Mutations in a minibinder against NADH dehydrogenase subunit alpha 5

The target was NADH dehydrogenase [ubiquinone] 1 alpha subcomplex subunit 5.

Target sequence: MAGLLKKTTGLVGLAVSQNPHERLGNLYVKILSCLQRIPQDAAYRKYTEQLISERFNHVKTEPDVGKLEKKINAGQIEEVIAQAEAELSLSRKMVEWKAWEPLIEEAPANQWKWPI

Starting binder sequence: SDPAFAGLSKEEKMMLLEMLRQMGEMGLAKYEAAREANKGSKKKVAALDRMAKKHLQYVVNMLKKVQ

A model of the two together, with the target as the first chain:
């Protein structure tokens, strides 16, 4: 009986969040705080700050989870939370390694190359 | 800048920017898994850290070229 009463994401491995607005808001605050350590002219900061600020505004102004999902338009809210967790990890590594600094050595080999 | 991106529409550039950001996240996830699996080898960990740093630097450089 208990399983049918639980809200589910329909996604294997994603737990249902009991307070997604709070979880997302906290993650977005952490991401935005981390981005402040990156120069404003760094491309990663420019793009990411715009994206996260827009989503954080939705979190602050849309109390309904279903409407929030539609406004963010990046999947179920639990997927959006997982994406925010991944972004926080990425932003921390960007700061740790100062990845916005110019490449002094050769460009990376073709292993991780994107189409250009 | 890179002329390969000069002919792209605004929509195409936004798609590339998001793909590049996701590439950074996916590369970091692969790196974290590989680092954990090799944590007993200082040599392998150091090589993985260098490769991951270069990956993120490459992603940031590409974001700059597309923007």
């Amino acid at each position: 009986m208990a399983g049918l009463l639980k809200k589910t994401t329909g996604l294997v491995g994603l737990a249902v969040s009991q307070n997604p607005h709070e979880r997302l808001g906290n993650l977005y605050v952490k991401i935005l705080s981390c981005l402040q350590r990156i120069p404003q002219d760094a491309a990663y900061r420019k793009y990411t700050e715009q994206l996260i600020s827009e989503r954080f505004n939705h979190v602050k102004t849309e109390p309904d989870v279903g409407k929030l999902e539609k406004k963010i338009n990046a999947g179920q809210i639990e997927e959006v939370i997982a994406q925010a967790e991944a972004e926080l990890s990425l932003s921390r590594k960007m700061v740790e390694w100062k990845a916005w600094e110019p490449l002094i050595e050769e460009a990376p080999a073709n292993q991780w190359k994107w189409p250009i | 800048s890179d002329p390969a991106f000069a002919g792209l529409s605004k929509e195409e550039k936004m798609m590339l920017l998001e793909m590049l950001r996701q590439m950074g996240e996916m590369g970091l996830a692969k790196y974290e898994a590989a680092r954990e699996a090799n944590k007993g080898s200082k040599k392998k960990v150091a090589a993985l850290d260098r490769m991951a740093k270069k990956h993120l630097q490459y992603v940031v450089n590409m974001l700059k070229k597309v923007q």

All structures and changes in binding described here were predicted by a computer model, and none was measured experimentally.

The first candidate carried G24W, in the binder's first helix, and its predicted binding was far weaker than that of the starting design, which remained the reference. Gly24 had only grazed target Leu90, and with tryptophan there the model could not place the binder reliably. The site probably lacked room for an indole ring.

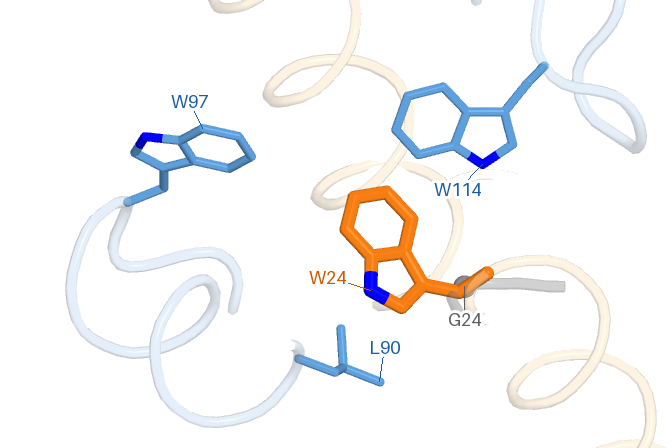
G24W beside target Leu90, Trp97 and Trp114, with the old side chain in gray, the new one in orange and target residues in blue. Only one of the repeated predictions is pictured each time, with dashes for its possible hydrogen bonds; a bond that most other predictions lack is treated as absent in the text.

E18S, on the same helix, left predicted affinity about unchanged. Glu18 had formed a hydrogen bond with target Tyr47, whereas serine made no lasting contact, which suggested that the bond contributed little. The reference kept its glutamate.

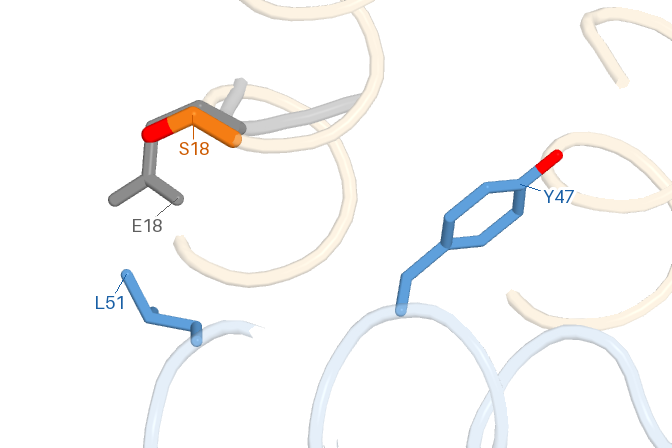
E18S with target Tyr47 and Leu51.

With E18D, the binder was about as likely to bind as the reference, by the model. Aspartate preserved the charge on a shorter side chain and still hydrogen-bonded to target Tyr47, now with a backbone hydrogen bond as well. The addition brought no evident benefit, and the mutation was set aside.

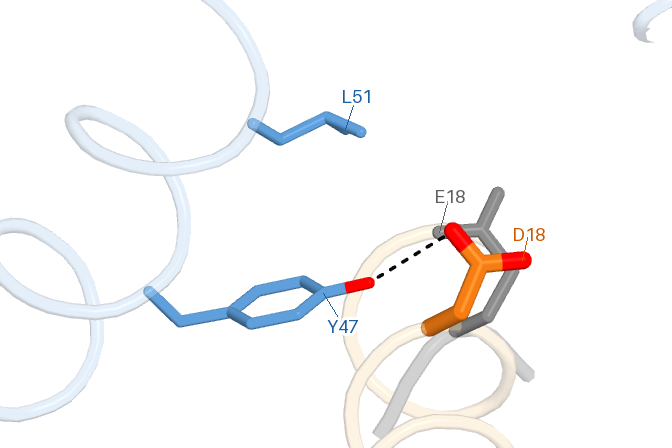
E18D with target Tyr47 and Leu51.

V60A, in the second helix, was predicted to stabilize the complex greatly. Val60 had rested against target Met94, Ala99 and Trp100, and alanine kept Met94 and Ala99 while giving up Trp100. Elsewhere, binder Glu25 came against target Glu87, and binder Arg21 approached target Arg55. These like-charge pairings did not explain the gain. More plausibly, the branched valine had crowded its site, and a methyl group let the helix seat better. This candidate became the reference.

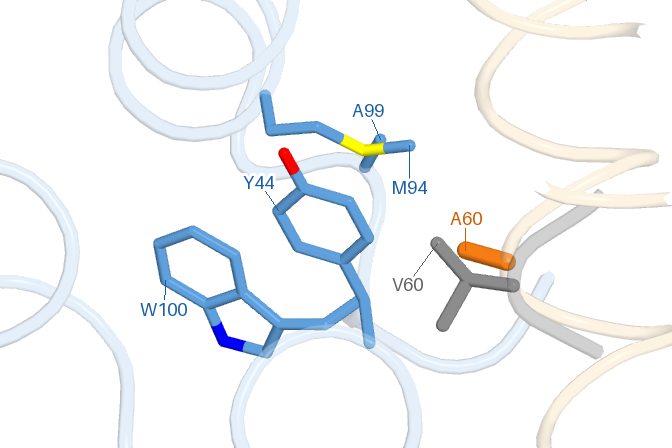
V60A among target Tyr44, Met94, Ala99 and Trp100.

When L56W was introduced a helical turn away, predicted affinity fell sharply. Leu56 had nestled among target Leu90, Lys93, Met94 and Trp97, but the tryptophan variant had no dependable bound arrangement. This largely nonpolar hollow apparently fitted leucine and could not accept a broad, rigid ring. Leu56 stayed.

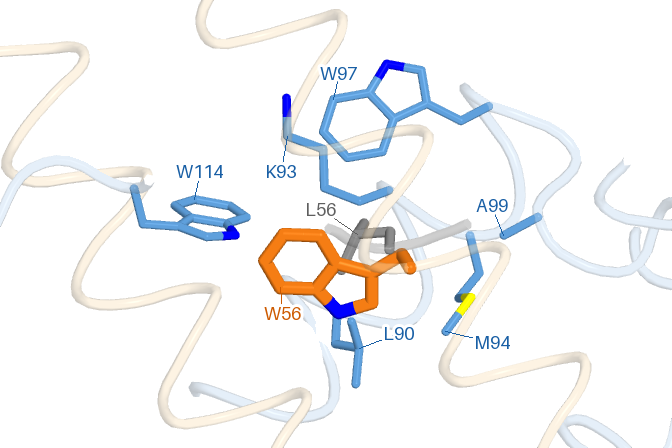
L56W among target Leu90, Lys93, Met94, Trp97, Ala99 and Trp114.

K64D reversed a charge near the end of the second helix and made predicted binding stronger. Lys64 had scarcely reached target Ala43, whereas aspartate hydrogen-bonded to its backbone. Ala43 lies at the start of a target helix, where free amide groups tend to welcome a carboxylate, a likely reason for the gain. Binder Arg21 also moved away from target Arg55 and lost its packing against Glu87, while binder Lys30 left target Trp114. The reference now carried V60A and K64D.

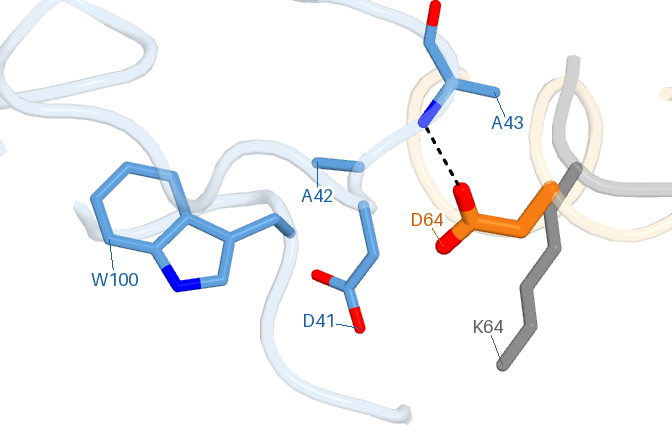
K64D near target Asp41, Ala42, Ala43 and Trp100.

The E18L candidate was less likely to bind, by the model, and was dropped. Leucine lost the hydrogen bond to target Tyr47 and found no steady partner. Binder Arg21 also came off Tyr47, although binder Gln67 reached that ring and binder Met51 and His55 met target Gln111. Since serine had lost the same bond harmlessly in an earlier reference, the cost may have come from putting a nonpolar group in an exposed position or from disturbing Arg21.

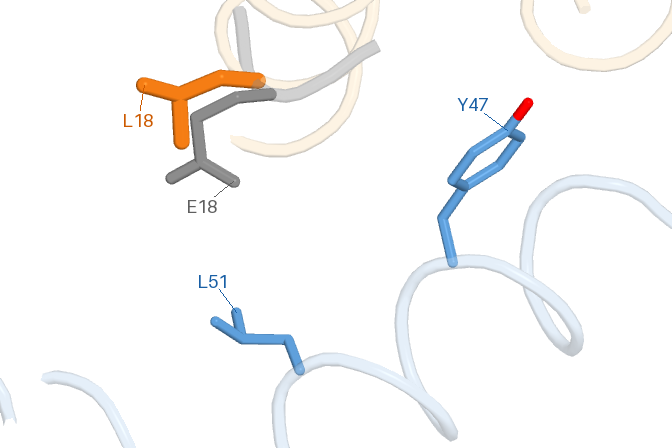
E18L with target Tyr47 and Leu51.

N61Q lengthened an amide side chain in the second helix with no appreciable effect on predicted binding. Asn61 had hydrogen-bonded to the backbone of target Glu101 and Leu103, while glutamine merely brushed Leu103. Binder Ala60 lost touch with target Met94, and binder Lys54 gained a salt bridge to target Glu105. The changes may have offset one another, and the reference stood.

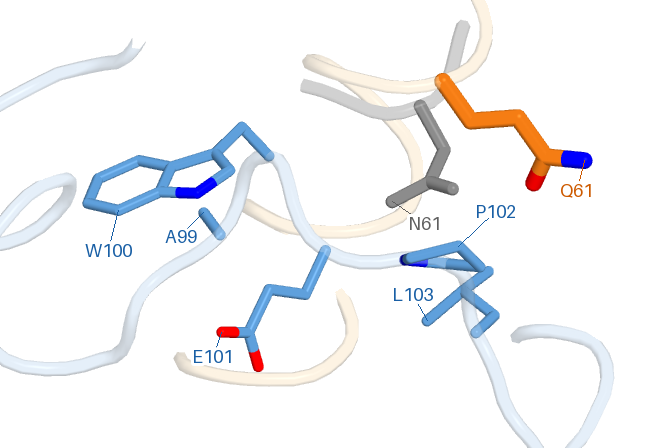
N61Q alongside target Ala99, Trp100, Glu101, Pro102 and Leu103.

Predicted affinity held steady with K53A, also in the second helix. Alanine lay against target Trp97 as lysine had, so that contact probably needed only the base of the side chain. Binder Gln57 gained hydrogen bonds to the backbone of target Glu101 and Pro102, without a clear benefit. The mutation was not retained.

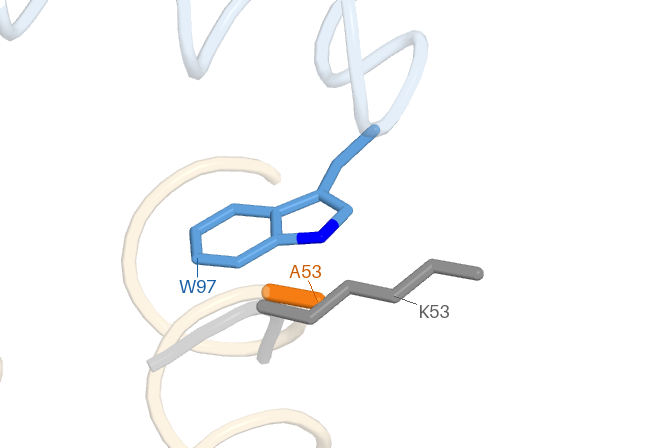
K53A next to target Trp97.

E32Y, in the first helix, was predicted neither to stabilize nor to destabilize the complex. Glu32 had hardly met target Ser89, whereas tyrosine hydrogen-bonded to it and leaned on target Lys93. Binder Lys30 regained target Trp114, but binder Leu28 lost Ser89. Extra contacts at this edge of the interface seemed to add little, and Glu32 was kept.

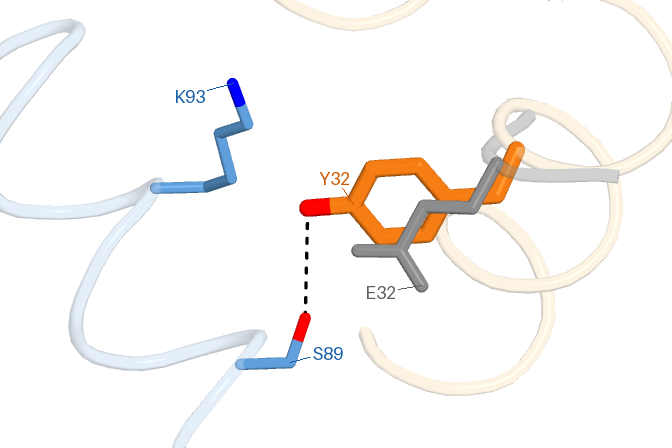
E32Y near target Ser89 and Lys93.

With E25L, in the first helix, predicted affinity rose. Glu25 had lain against target Ala86 and Leu90, with its negative charge close to that of target Glu87. Leucine packed against all of these, so it probably relieved repulsion while better matching a nonpolar surface. Binder Leu48 also reached target Pro115, and binder Arg21 again neared target Arg55. E25L joined V60A and K64D in the reference.

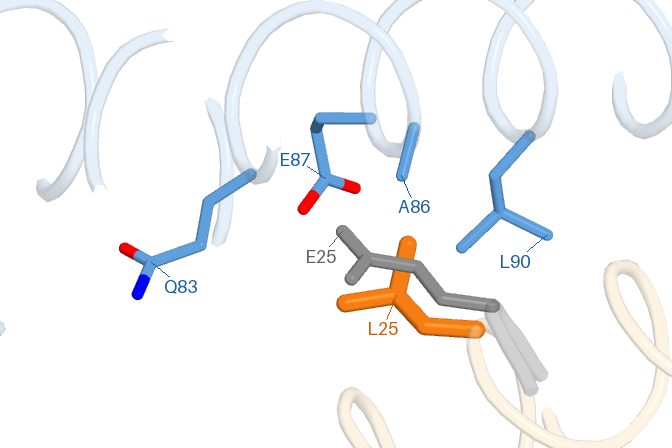
E25L among target Gln83, Ala86, Glu87 and Leu90.

Q67I, at the binder's C-terminus, gave predicted binding much like that of the reference and was not adopted. Isoleucine touched target Ala43 and Lys46 just as glutamine had, and binder Lys54 gained contact with target Glu105. The terminal position appeared to gain nothing from a more hydrophobic side chain.

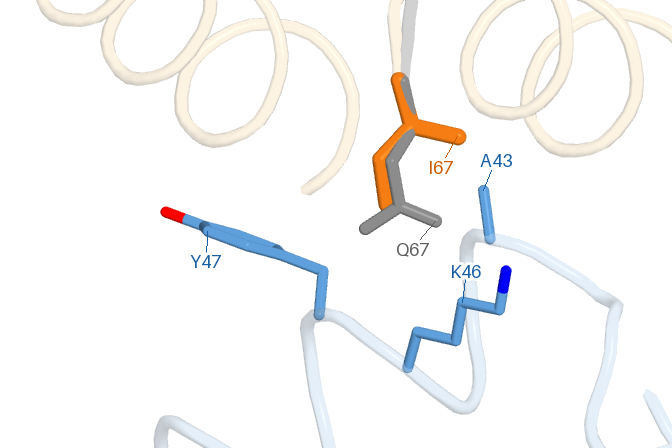
Q67I near target Ala43, Lys46 and Tyr47.

The candidate with L17V, in the first helix, was about as likely to bind as the reference, by the model. Valine maintained leucine's contact with target Tyr47, although binder Glu18 lost its hydrogen bond to that residue and binder Arg21 drew away from target Tyr47 and Leu51. This patch seemed to tolerate some loosening. Leu17 remained.

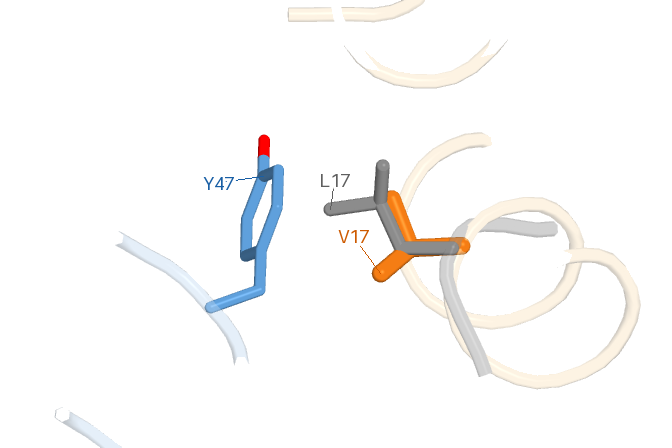
L17V next to target Tyr47.

L48F, in the second helix, made little difference to predicted affinity. Leu48 had rested on target Pro115, whereas phenylalanine formed no persistent contact with the target. The proline contact was therefore probably a minor one, and the reference was unchanged.

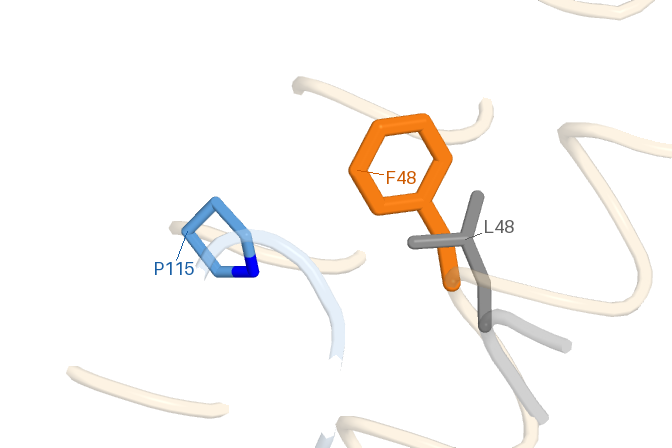
L48F near target Pro115.

After H55F, further along that helix, the predicted stability of the complex was essentially the same. Phenylalanine took over histidine's contact with target Trp114, while binder Leu48 slipped off target Pro115. The polar nitrogens of the histidine ring appeared unnecessary, but their removal offered no advantage and the mutation was left out.

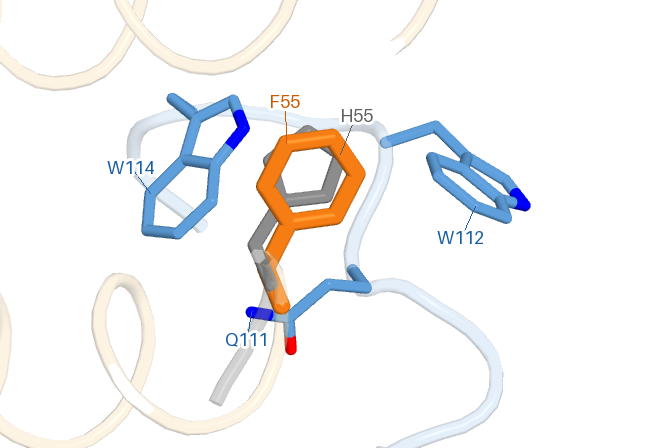
H55F with target Gln111, Trp112 and Trp114.

H55M put a flexible chain at the same position, and predicted binding again stayed level. Methionine kept the contact with target Trp114 and extended to target Trp112. Taken with the phenylalanine result, this suggested that the target's tail accommodated several side chains of similar bulk. His55 stayed in the reference.

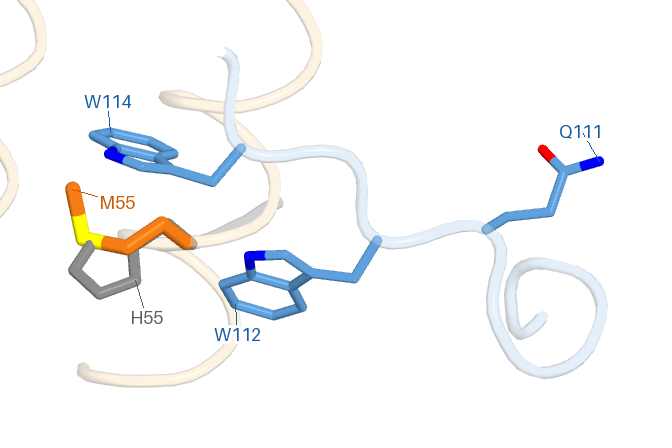
H55M with target Gln111, Trp112 and Trp114.

Q67T shortened the terminal side chain and left predicted affinity about where it had been. Threonine retained glutamine's contact with target Ala43 but no longer reached target Lys46, implying that the lysine contact mattered little. The mutation was not carried forward.

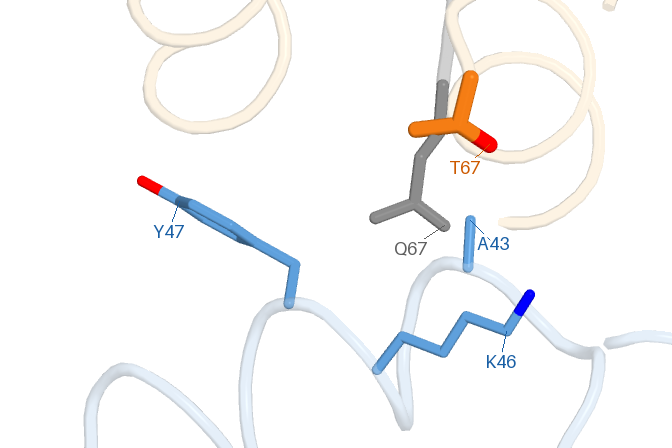
Q67T near target Ala43, Lys46 and Tyr47.

The best design overall combined E25L, V60A and K64D. Its interface was modelled with confidence, and its predicted binding was far stronger than that of the starting design.

Final binder sequence: SDPAFAGLSKEEKMMLLEMLRQMGLMGLAKYEAAREANKGSKKKVAALDRMAKKHLQYVANMLDKVQ

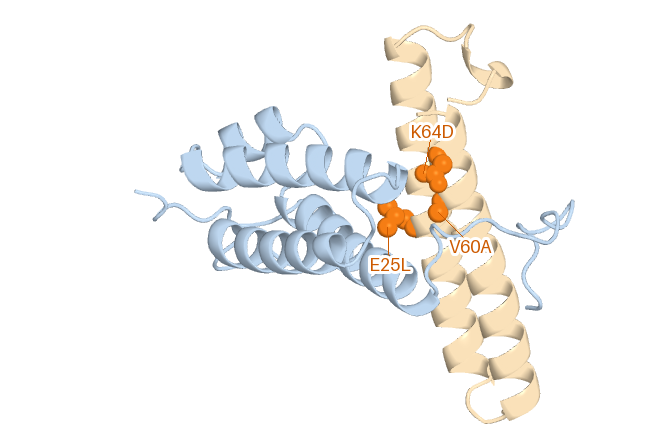
The final complex, with the target in pale blue, the binder in pale orange and the side chains changed by E25L, V60A and K64D as orange spheres.

Against this target, the predictions favored a nonpolar core with carefully sized side chains. Binder Leu56 sat among target Leu90, Lys93, Met94 and Trp97, flanked by binder Leu28, and a small alanine at position 60 suited target Met94 and Ala99. Leucine was preferred to glutamate at binder position 25, beside target Glu87, and aspartate to lysine at position 64, where it could bond to the backbone of target Ala43. The modelled interface also included a salt bridge from binder Arg21 to target Glu87 and packing of binder Tyr31 and Ala52 against target Trp97 and Trp114, although no mutation tested these positions.

The predictions argued against tryptophan at binder positions 24 and 56, and against even valine at position 60. At position 18 they accepted each polar residue tried and disfavored leucine. Binder positions 17, 32, 48, 53, 55, 61 and 67 tolerated the substitutions made, which suggested that fit in the core and well-placed charge counted for more than additional contacts around the rim.